# Substitutions in an antibody against adenosylcobinamide kinase

The antibody covered a helical surface of adenosylcobinamide kinase from Bacillaceae, where charged and polar side chains lay beside a patch of methionine, isoleucine and tryptophan. All structures and effects described here were predicted by computer, not measured.

Target sequence: MNIRERIVVFEGLEAAIRRIPDVAHWKRMFRIWHEWEQQGAGRTVVWIGSDITQGIVPVEKEERLWRDVTGWCYQQLAQLCDRVDRVWCGLAERMK

Starting antibody variable domains: VH: QVQLVESGPGRVKPSQTLSLTCTVSGDSISDDDYEWNWIRQPAGKELEWIGRIFHEVPTTYNPSLKSRVTISVDRSKNEFSLTLNSVTAADTAVYFCGRDDPEGAIVYWGQGTLVTVSS VL: AIQMTQSPSTLSASVGDRVTITCRASQDIDDDVAWYQQKPGKAPKLLIYDGDKLESGVPTRFSGSGSGTEFTLTISSLQPDDFASYYCQQYYSGSTFGRGTKVEIK

Residues were numbered sequentially along each chain, not by an antibody numbering scheme. Each round was compared with the parent sequence, the best design up to that point, and substitutions were carried forward only where stated.

## 1. Heavy-chain F54I

Heavy-chain Phe54, in CDR-H2, lay against target Met29, Ile32 and Trp33. With isoleucine there, predicted affinity fell sharply. No reliable pose emerged, so the new contacts were unknown. A side chain branched next to the backbone may have fitted this site poorly.

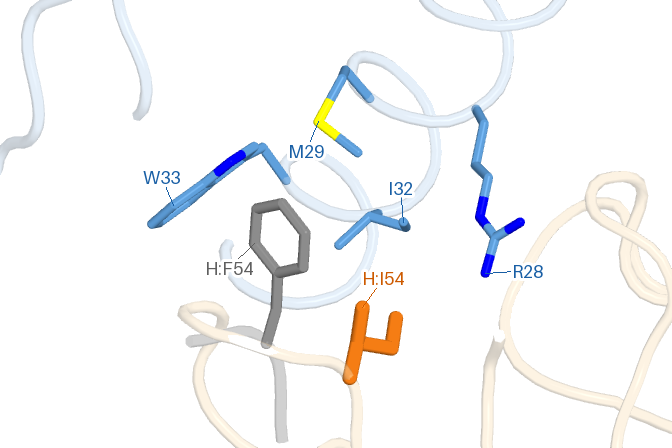
Heavy-chain F54I near target Arg28, Met29, Ile32 and Trp33, with the old side chain gray, the new one orange and target residues blue. Each close-up shows one of several predicted models, with close polar atoms joined by dashes; the text follows the consensus of the predictions, so the two can differ.

## 2. Light-chain G94F

Light-chain Gly94, in CDR-L3, made a backbone hydrogen bond to target Glu35. The variant was predicted to bind better and became the parent sequence. Phenylalanine kept that bond and packed against target Glu35, Gln38 and Gln39, while heavy-chain Phe54 traded target Trp33 for Arg28. Polar side chains have nonpolar stems, and the ring probably gained by covering surface that glycine could not reach.

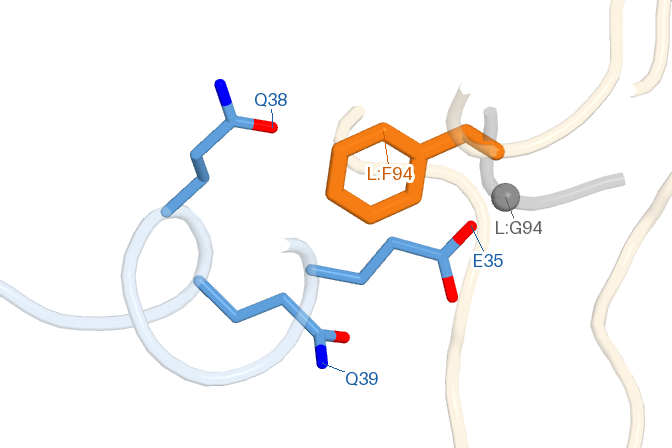
Light-chain G94F beside target Glu35, Gln38 and Gln39.

## 3. Light-chain Y91F/F94Y

In CDR-L3, light-chain Tyr91 grazed target Arg31, and Phe94 rested on target Glu35, Gln38 and Gln39. Predicted binding was much weaker after the double substitution. Yet light-chain Phe91 made a backbone hydrogen bond to Arg31, and Tyr94 added hydrogen bonds to Gln38 and the Glu35 backbone. These contacts did not explain the loss, nor could either substitution be singled out.

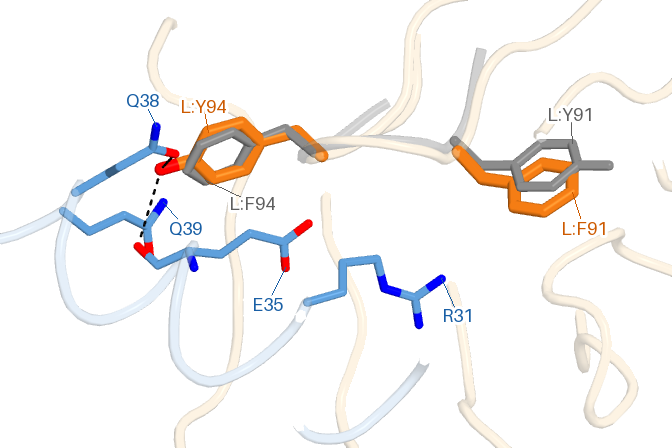
Light-chain Y91F/F94Y with target Arg31, Glu35, Gln38 and Gln39.

## 4. Heavy-chain T60N

Heavy-chain Thr60, in CDR-H2, packed against target Glu35 and hydrogen-bonded to it. Asparagine decreased predicted affinity. It retained those contacts and added hydrogen bonds to target Gln39 and the Ile32 backbone. The cause was unclear, although burying an amide can cost more in lost hydration than its new bonds repay.

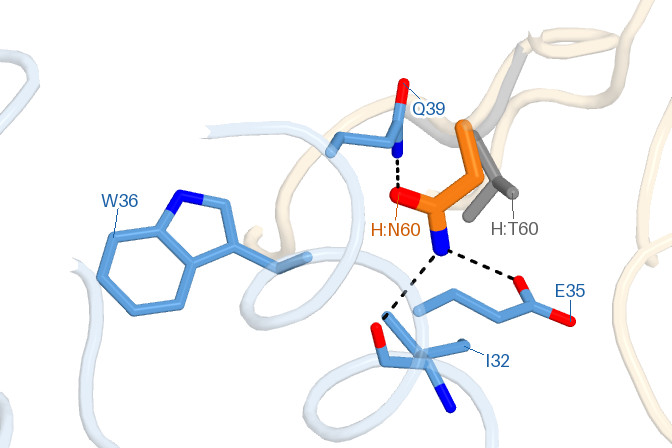
Heavy-chain T60N among target Ile32, Glu35, Trp36 and Gln39.

## 5. Heavy-chain D101N/E103Y

In CDR-H3, heavy-chain Asp101 had marginal contact with target Arg28, as did Glu103 with target Ala24. Predicted affinity rose, and both substitutions joined the parent sequence. Heavy-chain Asn101 made a backbone hydrogen bond to Arg28, Tyr103 packed on Ala24, and neighboring Asp100 gained a salt bridge to Arg28. Removing two loosely engaged acids may have helped the loop settle while the ring added contact, but their separate contributions were not tested.

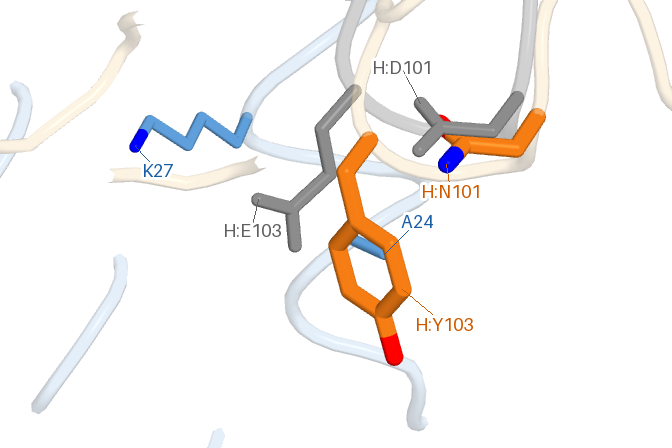
Heavy-chain D101N/E103Y near target Ala24 and Lys27.

## 6. Heavy-chain F54L

Heavy-chain Phe54 now packed against target Arg28, Met29 and Ile32. Leucine left predicted affinity essentially unchanged, and phenylalanine was retained. The new side chain only brushed those residues, and heavy-chain Val57 lost its packing on target Trp33. A ring thus seemed dispensable. Leucine, like phenylalanine, branches farther from the backbone than isoleucine, which might explain the contrast with round 1, although the parent sequence had changed since then.

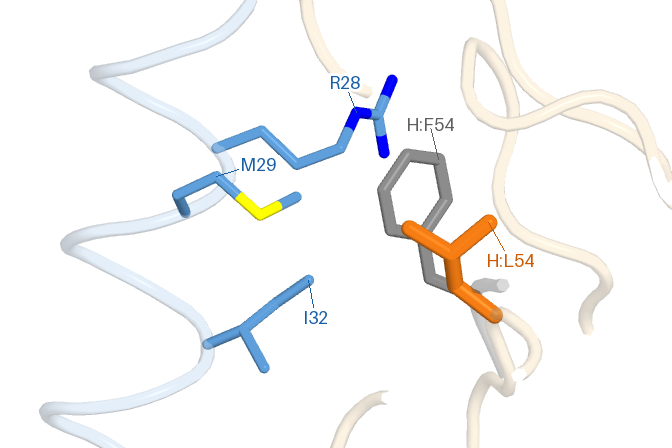
Heavy-chain F54L beside target Arg28, Met29 and Ile32.

## 7. Heavy-chain P102E and light-chain F94R

Heavy-chain Pro102, in CDR-H3, made a backbone hydrogen bond to target Arg28, while light-chain Phe94 covered target Glu35, Gln38 and Gln39. The variant was expected to be a weaker binder. Both positions kept their backbone bonds, but light-chain Arg94 packed only on Glu35, and Arg28 lost its salt bridge to heavy-chain Glu35 and its bond to Asn101. Reduced packing, a loop loosened by losing proline, or both could have been responsible.

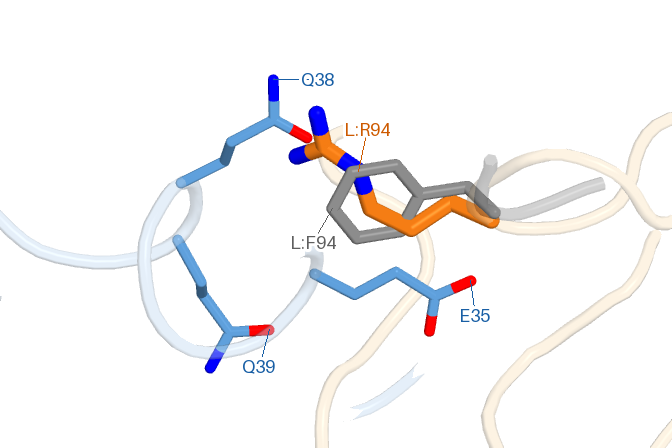
Light-chain F94R with target Glu35, Gln38 and Gln39.

## 8. Heavy-chain P58V/Y61H

In CDR-H2, heavy-chain Pro58 lay on target Trp33 and Trp36, and the Tyr61 backbone hydrogen-bonded to target Gln39. Predicted affinity decreased. The replacements preserved these contacts, but heavy-chain Phe54 lost its packing on target Arg28, and Val57 on target Ile32. The heavy-chain and target Glu35 residues also drew close. Together, the substitutions may have altered how the loop sat.

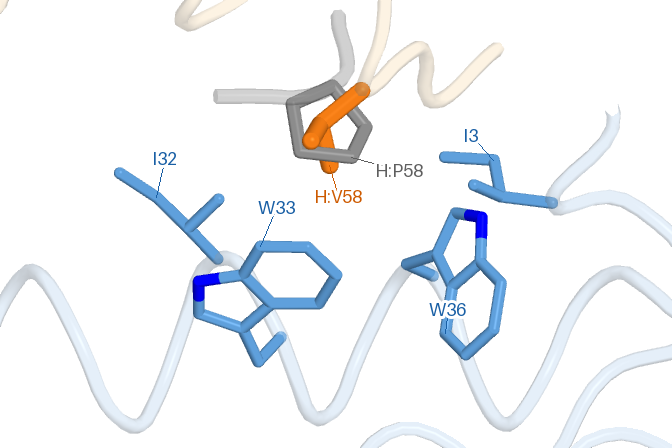
Heavy-chain P58V near target Ile32, Trp33 and Trp36.

## 9. Heavy-chain G104E

Heavy-chain Gly104, in CDR-H3, had no persistent contact with the target. With glutamate, the antibody was predicted to bind worse. The acid formed salt bridges to target Arg28 and Arg31, while heavy-chain framework residue Lys66 lost its hydrogen bond to the target Gln39 backbone. Both arginines already had acidic partners, so another may have added too little to offset losing glycine's flexibility.

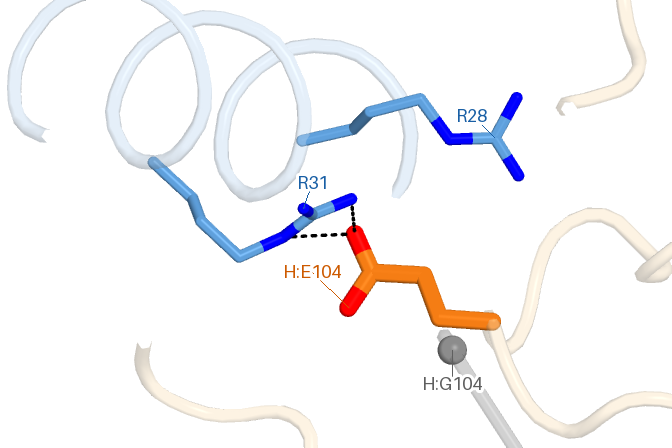
Heavy-chain G104E beside target Arg28 and Arg31.

## 10. Heavy-chain Y34D

Heavy-chain Tyr34, in CDR-H1, made only glancing contact with target Arg28. Predicted binding was weaker with aspartate. The new residue remained peripheral, and Arg28 lost its salt bridges to heavy-chain Glu35 and Asp100 and its hydrogen bond to Asn101. The tyrosine may have supported the surrounding loops in a way that an acid could not.

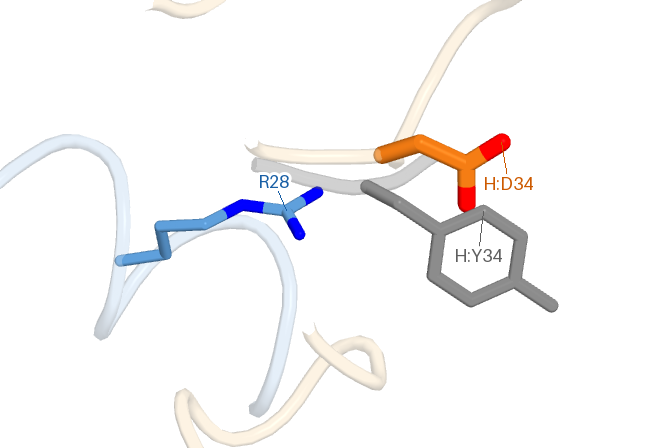
Heavy-chain Y34D near target Arg28.

## 11. Light-chain Y91E/F94Y

Light-chain Tyr91 sat at the edge of target Arg31, and Phe94 lay across target Glu35, Gln38 and Gln39. Predicted affinity fell steeply. Light-chain Glu91 made a backbone hydrogen bond to Arg31 but no salt bridge. Tyr94 added a bond to the Glu35 backbone but did not pack on Gln38, and heavy-chain Pro102 lost its bond to target Arg28. As in round 3, losing Tyr91 and adding a hydroxyl at position 94 could not be separated as causes.

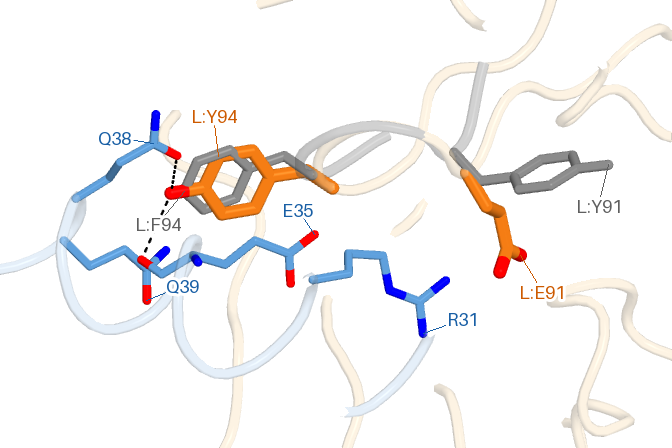
Light-chain Y91E/F94Y with target Arg31, Glu35, Gln38 and Gln39.

## 12. Heavy-chain R52D

Heavy-chain Arg52, in CDR-H2, formed a salt bridge with target Glu35 but lay near the like-charged target Arg31. Reversing its charge decreased predicted affinity. The short aspartate made no lasting target contact. Despite new hydrogen bonds elsewhere, the lost salt bridge apparently mattered more than any relief from repulsion.

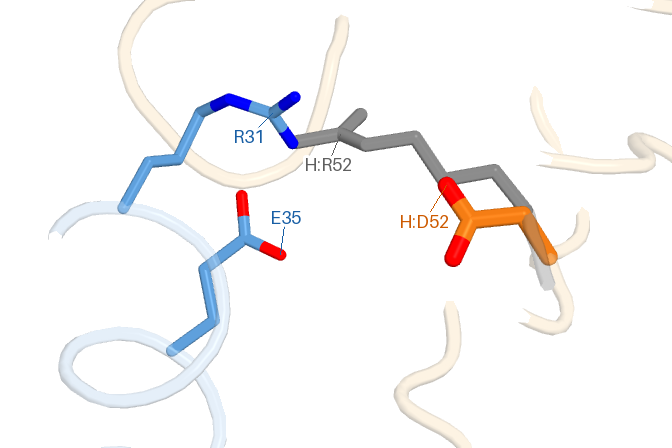
Heavy-chain R52D near target Arg31 and Glu35.

## 13. Heavy-chain D100P

Heavy-chain Asp100, in CDR-H3, formed a salt bridge with target Arg28. The proline variant was expected to be a weaker binder. Proline did not engage the target, heavy-chain Asp33 lost its backbone bond to Arg28, and heavy-chain Glu35 lost its salt bridge to target Arg31. Removing the charge and constraining the backbone probably disturbed the network around both arginines.

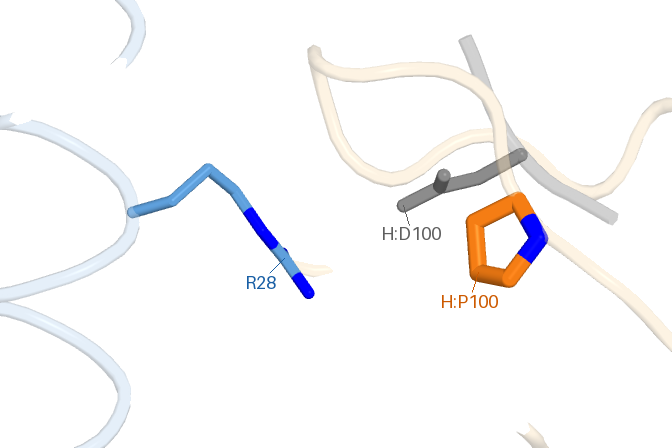
Heavy-chain D100P near target Arg28.

## 14. Heavy-chain R52W

Heavy-chain Arg52 paired with target Glu35, close to target Arg31. Tryptophan made predicted binding far weaker. It packed on target Ile32, but the salt bridge vanished and the antibody shifted, losing packing on target Arg28 and Trp33. Its bulk probably compounded the loss of the charge pair.

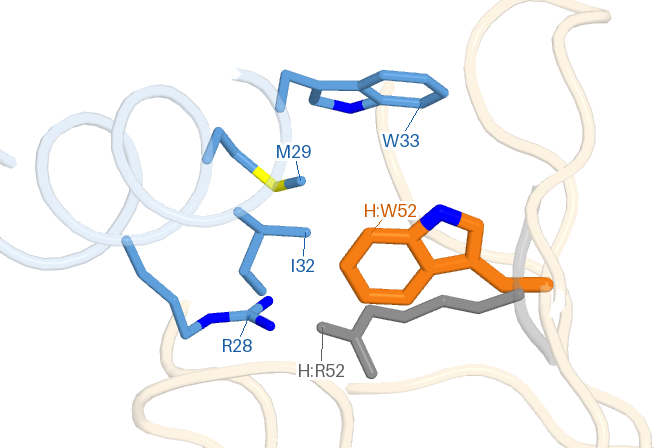
Heavy-chain R52W with target Arg28, Met29, Ile32 and Trp33, the old antibody overlaid on the new pose.

## 15. Light-chain F94L

Light-chain Phe94 spanned target Glu35, Gln38 and Gln39. With leucine, the antibody was predicted to bind much worse. The backbone hydrogen bond and packing at Glu35 survived, but neither glutamine was covered. Hydrophobicity alone seemed insufficient at a site suited to a broad, flat ring.

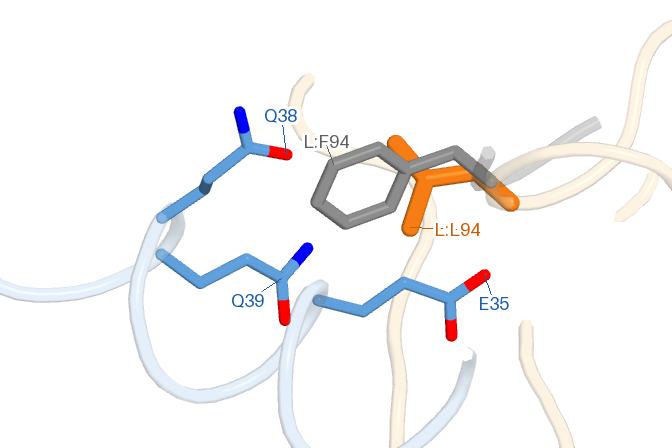
Light-chain F94L beside target Glu35, Gln38 and Gln39.

## 16. Heavy-chain Y34E

Heavy-chain Tyr34 lay at the fringe of target Arg28. Predicted affinity fell with glutamate. The longer acid also only skimmed Arg28, and this time the neighboring bonds survived. The contacts offered no explanation, although the results with both acids were consistent with a structural role for tyrosine.

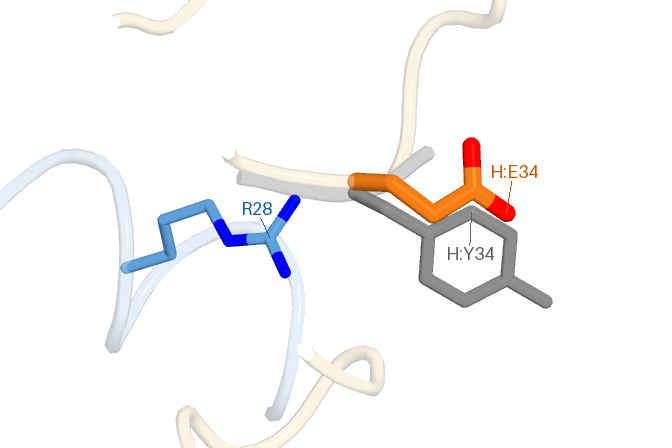
Heavy-chain Y34E near target Arg28.

## 17. Light-chain Y92K/F94L

In CDR-L3, light-chain Tyr92 scarcely reached target Arg31, while Phe94 packed on target Glu35, Gln38 and Gln39. Predicted binding was weaker. Light-chain Lys92 only brushed Arg31 and Glu35, Leu94 covered Glu35 and Gln39, and heavy-chain Thr60 lost its hydrogen bond to target Glu35. The decline was smaller than with F94L alone, perhaps because leucine now reached one glutamine.

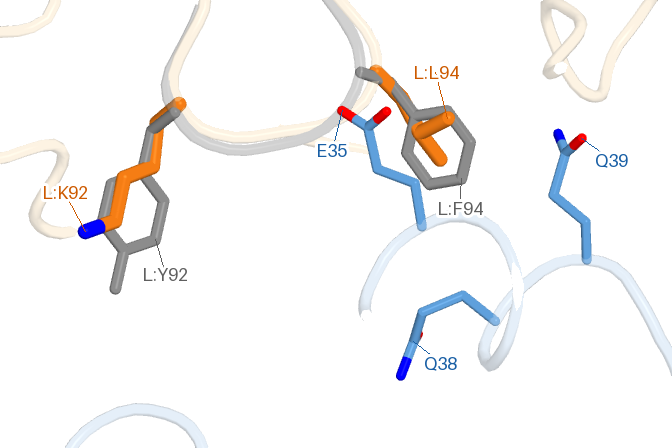
Light-chain Y92K/F94L with target Glu35, Gln38 and Gln39.

## 18. Heavy-chain E35A/R52P

Heavy-chain Glu35, in CDR-H1, formed salt bridges with target Arg28 and Arg31, and heavy-chain Arg52 formed one with target Glu35. Predicted affinity decreased greatly. Alanine hardly reached Arg28, and proline made no sustained contact. Light-chain Asp32 gained a salt bridge to Arg31, apparently too little to replace the central charge pairs, although proline might also have distorted the backbone.

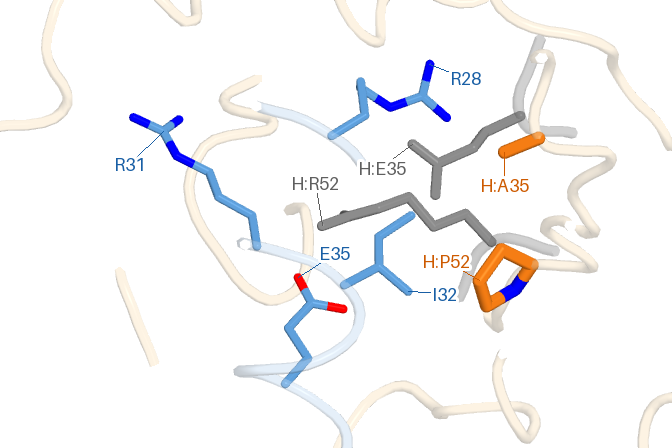
Heavy-chain E35A/R52P among target Arg28, Arg31, Ile32 and Glu35.

## The resulting antibody and the target's preferences

The best design came from round 5 and carried light-chain G94F and heavy-chain D101N/E103Y. It was predicted to bind far better than the starting antibody, with moderate confidence in the modelled interface.

Final sequence: VH: QVQLVESGPGRVKPSQTLSLTCTVSGDSISDDDYEWNWIRQPAGKELEWIGRIFHEVPTTYNPSLKSRVTISVDRSKNEFSLTLNSVTAADTAVYFCGRDNPYGAIVYWGQGTLVTVSS VL: AIQMTQSPSTLSASVGDRVTITCRASQDIDDDVAWYQQKPGKAPKLLIYDGDKLESGVPTRFSGSGSGTEFTLTISSLQPDDFASYYCQQYYSFSTFGRGTKVEIK

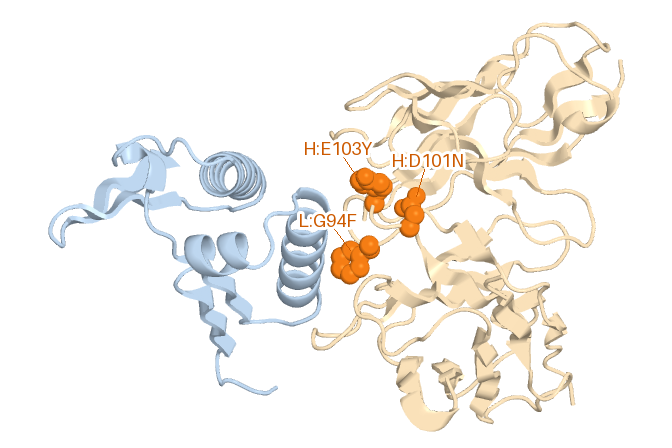
The final complex, with the target pale blue, the antibody pale orange and side chains that differ from the start shown as orange spheres.

The predictions favored well-placed charges: acids at heavy-chain positions 35 and 100 for target Arg28 and Arg31, and arginine at heavy-chain position 52 for target Glu35. Light-chain Asp30, Asp31 and Asp32 paired with target Lys27 but were never varied.

Around these charges, the predictions favored phenylalanine at light-chain position 94, covering target Glu35, Gln38 and Gln39, and phenylalanine or leucine at heavy-chain position 54, near target Met29 and Ile32. Heavy-chain Asn101 and Tyr103 were favored as a pair beside target Arg28 and Ala24, and threonine was preferred to asparagine at heavy-chain position 60.

The substitutions to avoid, by the same predictions, were isoleucine at heavy-chain position 54, extra acids at heavy-chain positions 34 and 104, removal of the central salt bridges, and leucine at light-chain position 94, as well as changing light-chain Tyr91 and Phe94 together. Added hydrogen bonds or salt bridges did not by themselves ensure stronger predicted binding.